The starting design is a nanobody that sits across strands and neighbouring loops of its target, a gamma-butyrobetaine hydroxylase-like N-terminal domain-containing protein from Chloroflexota.

Starting design: QVQLVESGGRLVQTGGSLRLSCAASGDTSSIRIMGWFRQAPGKEREFVAAIRVSDGSTYYADSVAGRFTISRDNAKNTVALQMNSLKPEDTAIYYCAAVVRTSSGRYKLYWGQGTQVTVSS

Target: MNIPEEIKLLPDGIHILWNDGVWCSYEYRTVRFQCGCAHCVNEMTGVRVISLSEISSDIQAIDYMYIGKYAVQFLWTDLHTTGIYPFETLRKLCETQNQ

The two are predicted to dock like this:
Amino acid sequence: MNIPEEIKLLPDGIHILWNDGVWCSYEYRTVRFQCGCAHCVNEMTGVRVISLSEISSDIQAIDYMYIGKYAVQFLWTDLHTTGIYPFETLRKLCETQNQ
Amino acid sequence: QVQLVESGGRLVQTGGSLRLSCAASGDTSSIRIMGWFRQAPGKEREFVAAIRVSDGSTYYADSVAGRFTISRDNAKNTVALQMNSLKPEDTAIYYCAAVVRTSSGRYKLYWGQGTQVTVSS
């Protein structure tokens, strides 16, 4: 049920204010690495096929778009545009980081 | 549907400056981002700089931050890259890129043909 009220793309990462008042901060490289699209994850095995070393340390998101009412897509500086991030996924990532 | 033409690439000495330009034509009203990428011999194409059309926000790769400045002329649909304090490592083919939002709400990328920048010692 968590949905973003605000998304900011700042020099240090992605910042999301959730509708329950929680702010989450995400490192760009972490979010980029967690992409679940067919280019990043083998659809048959579920094994991640991209390594962290293939992602530039200065990777940034420079735009975003909502996909329906349930997800966001980022425009990455490595031109990766196929990644769609459900709100539930982004919220769980934030909660995992705070453990 | 969008055509991009780069200009301004040439040979310059280390420490020198150079200004690249890119003109967009065609269906330019849908452009959200304009920017520059480069490809050095034997290396993959890498991000250099971008500017968001809606608010003028600029973004730079760490390797060029503080030395390069991207700017845009809205009236002419042109973007420029001012390159100062050039180093031999900046030698590459520089490509202009434009990102549009399609009618279906997805991103589509357009590329220019590239302009060669060579920085000699």

All three CDRs meet the target's strands, around I62, D63, M65 and L75, while the framework rests against target loop residues D58, Q60, T77 and L79. Numbering is sequential along each chain, not by an antibody scheme. All structures and outcomes here are computed, with nothing measured in a lab. Each mutant is built on the baseline, the best nanobody so far.

## Y107D

In CDR3, Y107 hydrogen-bonds to target D63 and the Y64 backbone, and lies against D63, M65, L75 and T81. What does Y107D do?

It is predicted to destabilize the complex severely, leaving no reliable pose. Aspartate probably fails to cover this largely nonpolar patch and repels target D63.

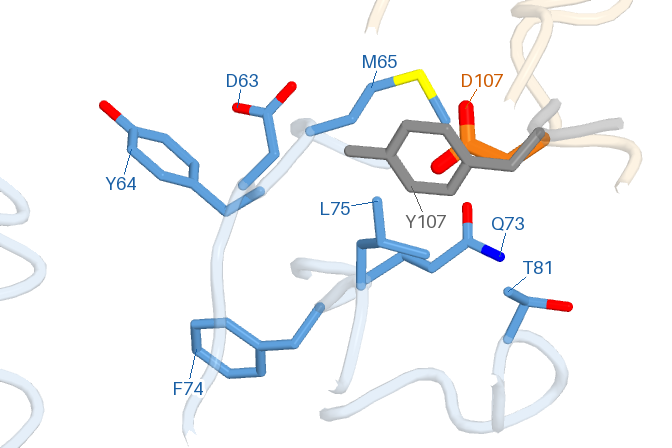
Y107D is shown with the old side chain gray, the new one orange, and target residues, including D63, M65 and L75, blue. The close-ups each come from a single predicted structure, whose polar contacts are dashed; the text follows the consensus of the predictions, so the two can differ.

## R101H and G105A

Also in CDR3, R101 rests on target M65, which G105 only grazes. How do R101H and G105A fare together?

They come out ahead in the prediction and enter the baseline. H101 stays on target M65, A105 brushes target M65, I67 and Q73, and binder I33 gains contact with target D63. The loop may fit more snugly, though neither substitution can be credited alone.

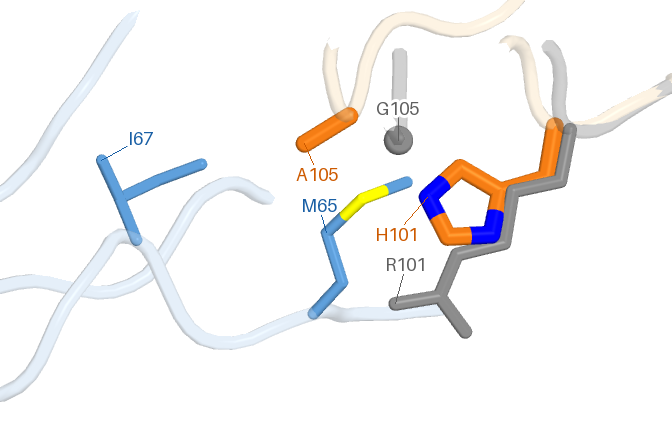
R101H and G105A appear with target M65 and I67.

## R32Y

R32 in CDR1 forms a salt bridge with target D63. What follows from R32Y?

The mutant underperforms badly in silico and cannot be placed with confidence. The lost bridge or the bulky ring could be responsible; this result cannot separate them.

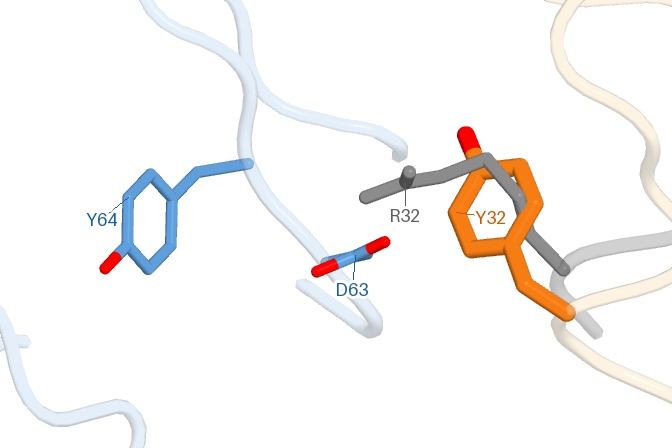
R32Y is drawn beside target D63 and Y64.

## I33F

Next along CDR1, I33 leans on target D63. How does I33F compare?

It is predicted to impair binding. F33 reaches target I62, D63 and L75, but binder Y107 loses touch with target T81, suggesting that the larger side chain disturbs nearby packing.

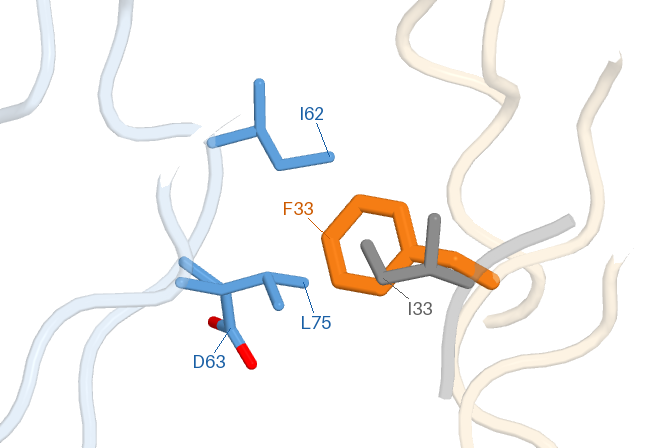
I33F is shown with target I62, D63 and L75.

## Y107D on the current baseline

Binder Y107 keeps its original contacts and now also meets target Q73. What does Y107D do in this setting?

Again it falls far behind in the prediction, with no dependable pose. The earlier CDR3 substitutions apparently cannot offset an acid in place of the ring.

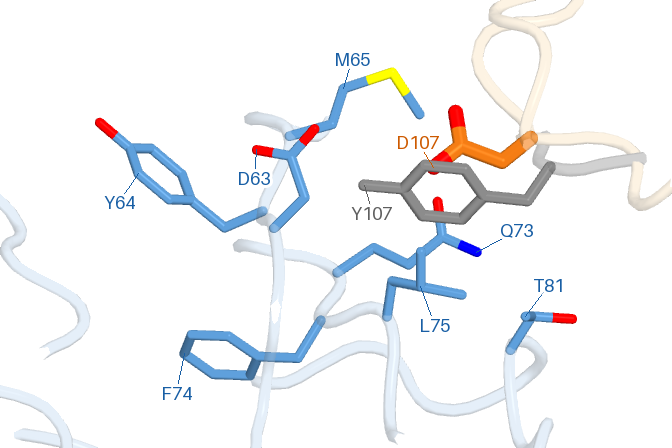
Y107D appears among target D63, M65, Q73 and L75.

## I33R

What if I33R puts a positive charge where binder I33 touches target D63?

Predicted binding is greatly impaired, and the pose is uncertain. Although the charges are opposite, arginine may be too long or too polar for this space.

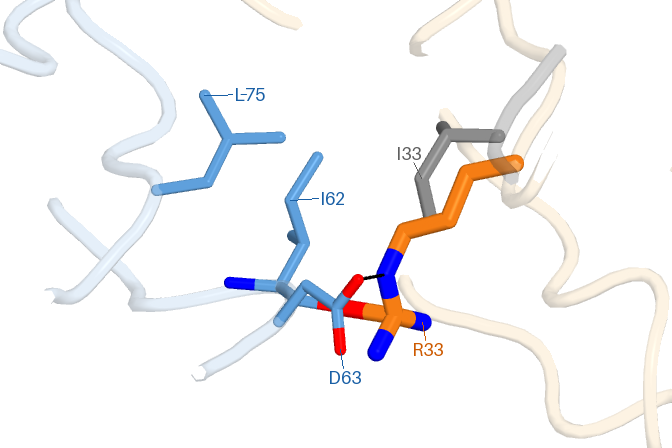
I33R is drawn with target I62, D63 and L75.

## Y107P

Binder Y107 spans target D63, M65, Q73, L75 and T81. What is the effect of Y107P?

It underperforms in silico. Proline retains only target T81, and a new hydrogen bond from binder H101 to target D63 seems too little to replace the ring's packing.

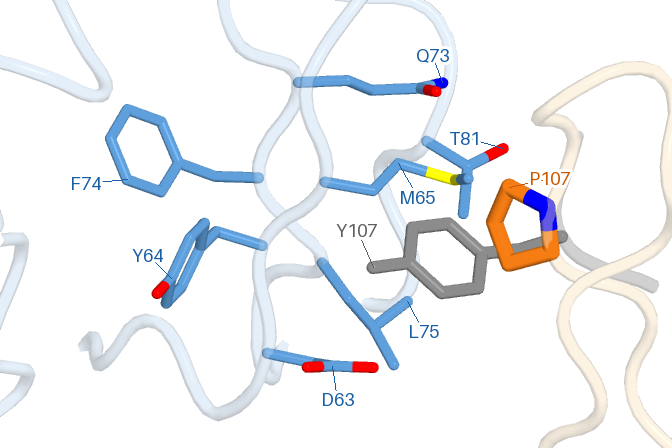
Y107P is shown with target D63, M65, L75 and T81.

## R32H

How does the complex respond when R32H replaces the arginine that pairs with target D63?

The substitution is predicted to stabilize the complex and is carried forward. H32 only skims target D63, which now hydrogen-bonds to binder H101 instead of Y107. Binder Y107 gains target F74, and binder Y59 bonds to the target's L9 backbone. The salt bridge thus looks dispensable, so tyrosine's trouble here may have been size.

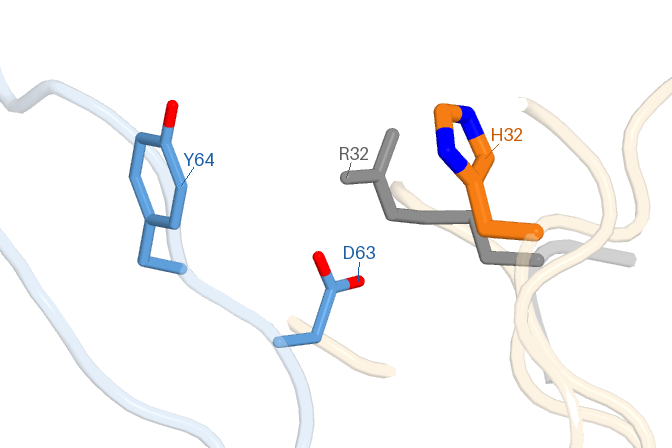
R32H appears beside target D63 and Y64.

## A50L and Y59L

In CDR2, A50 lightly touches target I62, while Y59 lies against target L9 and I62 and bonds to the L9 backbone. What comes of A50L with Y59L?

The pair comes out far behind in the prediction. L50 presses on target I62, L59 shifts to target Q60, and binder Y60 loses its backbone bond to Q60. Binder Y107 also leaves target F74. Crowding, loss of the tyrosine, or both may be the cause.

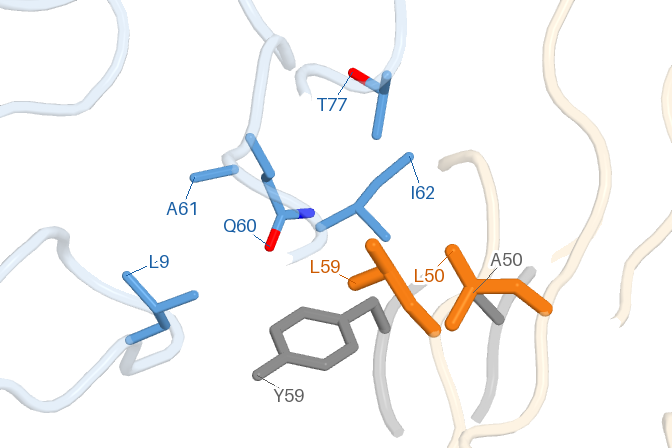
A50L and Y59L are drawn with target L9, Q60 and I62.

## I33E and R106P

Binder I33 sits against target I62 and D63, and CDR3's R106 grazes target M65 and Q73. What happens with I33E plus R106P?

They are predicted to destabilize the complex sharply, and no convincing pose emerges. Glutamate may repel target D63, and proline may distort CDR3.

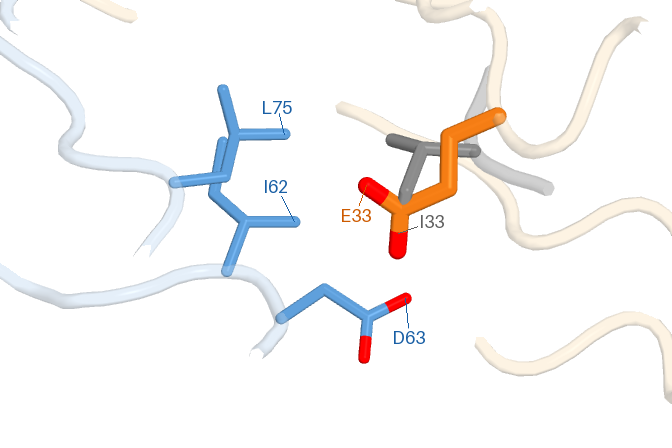
I33E is shown with target I62, D63 and L75.

## I33M

How does I33M fare, keeping a nonpolar side chain against target I62 and D63?

It trails the baseline in silico. M33 keeps both contacts and binder R52 gains a salt bridge to target D63, but hydrogen bonds vanish between binder Y59 and target L9, and between binder D62 and target D58. Isoleucine's compact, branched shape may seat the nanobody better.

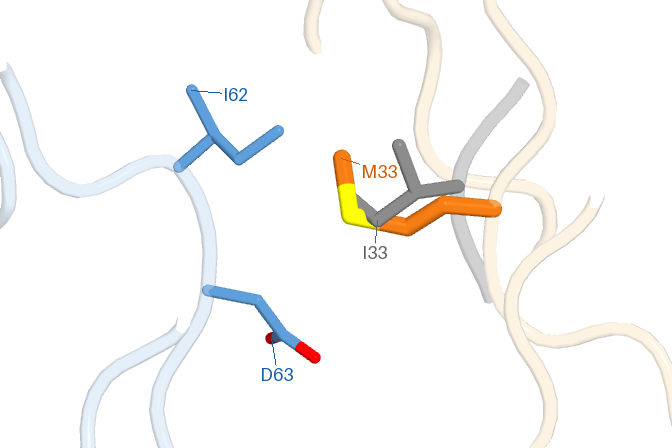
I33M appears with target I62 and D63.

## R106I

Binder R106 has only glancing contact with target M65 and Q73. Does R106I matter?

It is predicted to impair binding. I106 merely brushes target M65. Binder H32 and Y107 gain hydrogen bonds to target D63, while Y59's bond to target L9 and Y107's contact with target F74 disappear. The effect is probably indirect, through loop shape.

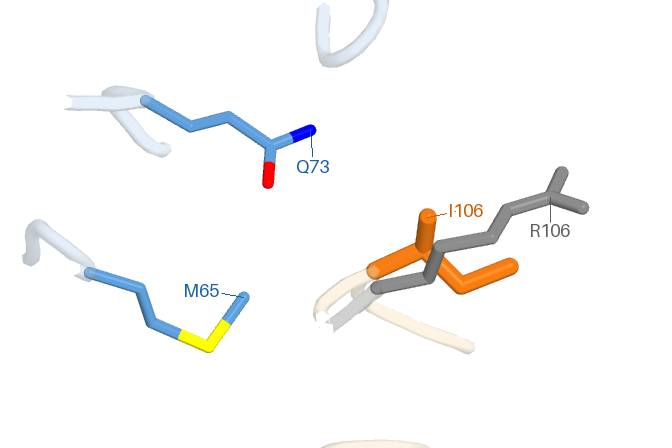
R106I is drawn beside target M65 and Q73.

## R52V and Y107E

R52 in CDR2 hydrogen-bonds to the target's I62 backbone, and binder Y107 covers the patch around target L75. What do R52V and Y107E do together?

They underperform by a wide margin in silico, giving no trustworthy pose. The acid at 107 echoes Y107D, although losing R52's bond may contribute.

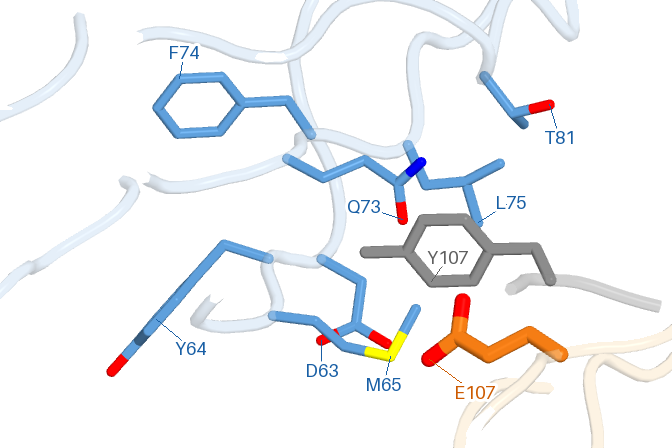
Y107E, laid onto the earlier design's pose, is shown with target D63, M65 and L75.

## R106E

What if R106E reverses the charge of the arginine that skims target M65 and Q73?

Predicted binding is about unchanged, and the baseline keeps R106. E106 just grazes target M65. Since either charge serves and isoleucine falls behind, this position may simply prefer a flexible, polar side chain.

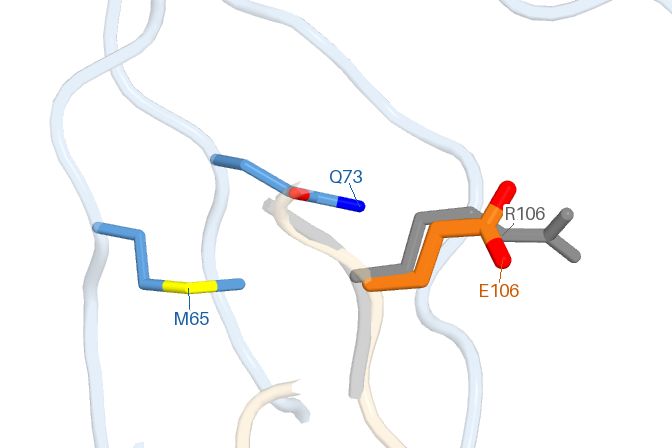
R106E appears with target M65 and Q73.

## I33T and Y107R

Binder I33 touches target I62 and D63, while binder Y107 stretches from target D63 to T81. How does I33T with Y107R turn out?

The mutant comes out behind in the prediction. T33 bonds to the target's I62 backbone. R107 forms a salt bridge with target D63, bonds to the Q73 backbone and keeps M65 and L75, but no longer covers F74 or T81. The polar gains apparently do not repay the lost packing.

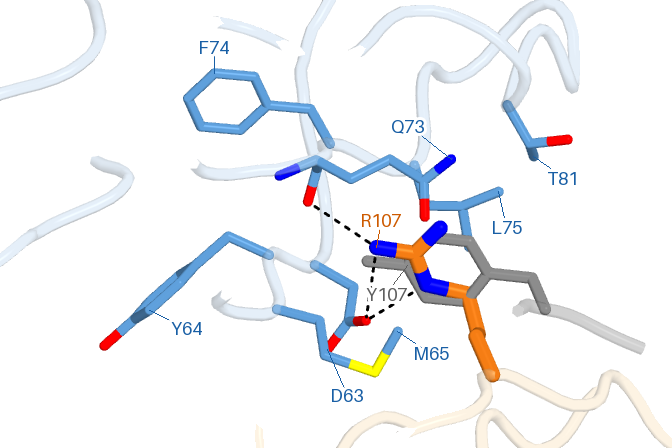
Y107R is drawn with target D63, M65, Q73 and L75.

## Y107F

Besides its broad packing, binder Y107 hydrogen-bonds to the target's Y64 backbone. What happens when Y107F removes its hydroxyl?

The mutant outperforms in silico and becomes the baseline. F107 gives up the bond but lies against target Y64 as well as D63, M65, Q73, F74, L75 and T81. The ring seems to be what counts, and burying the hydroxyl may cost more than its bond returns.

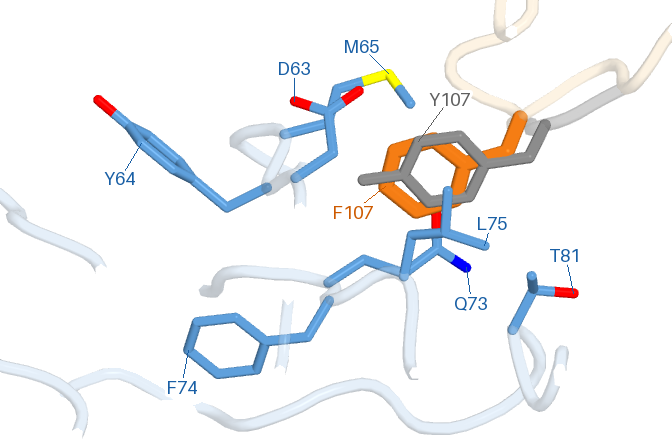
Y107F is shown with target Y64, M65, F74 and L75.

## I33R and A50I

Binder I33 rests on target I62 and D63, and binder A50 scarcely reaches that same I62. What results from I33R with A50I?

The pair is predicted to impair binding greatly. R33 forms a salt bridge with target D63 and bonds to the I62 backbone, while I50 presses on target I62. However, binder R52 loses its bond to that backbone, and binder Y59 swings from target L9 to Y28. The added bulk probably displaces CDR2.

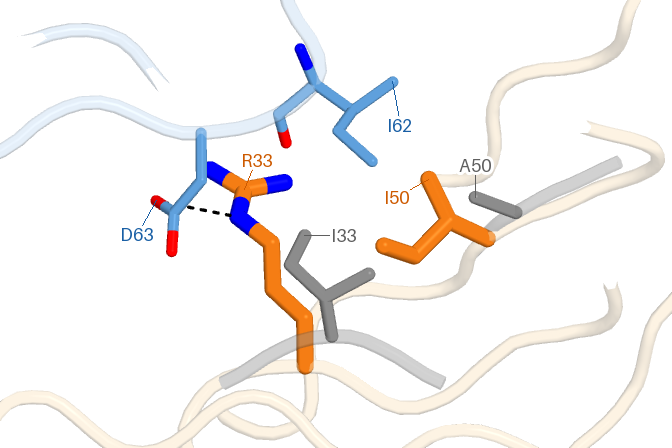
I33R and A50I appear with target I62 and D63.

## What does this target want from a binder?

The best design carries R32H, R101H, G105A and Y107F. It comes out far ahead of the start in the prediction, with a confidently modelled interface.

Final design: QVQLVESGGRLVQTGGSLRLSCAASGDTSSIHIMGWFRQAPGKEREFVAAIRVSDGSTYYADSVAGRFTISRDNAKNTVALQMNSLKPEDTAIYYCAAVVHTSSARFKLYWGQGTQVTVSS

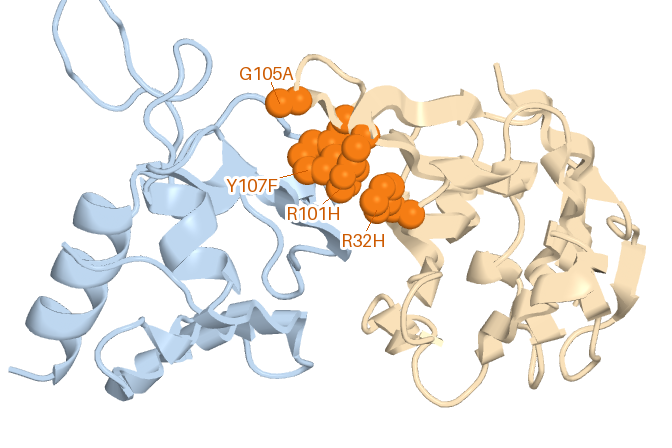
The whole final complex shows the target pale blue, the binder pale orange, and side chains that differ from the start as orange spheres.

The predictions favor an aromatic ring at binder position 107, preferably phenylalanine, over target M65, F74 and L75, and a compact isoleucine at 33 against target I62 and D63. Histidines at binder 32 and 101 suit the area around target D63, though H101 is introduced only alongside A105.

In CDR2, the favored design keeps A50 small, with R52 and Y59 bonding to the target backbone; these positions are tested only in paired substitutions. The unvaried framework adds aromatic packing from F37, F47 and W111, and backbone bonds from Y60 and D62.

The predictions disfavor acids or proline at binder 107, larger or charged residues at 33, tyrosine at 32 and isoleucine at 106. Overall, they favor close fit and preserved CDR2 hydrogen bonds over extra salt bridges to target D63.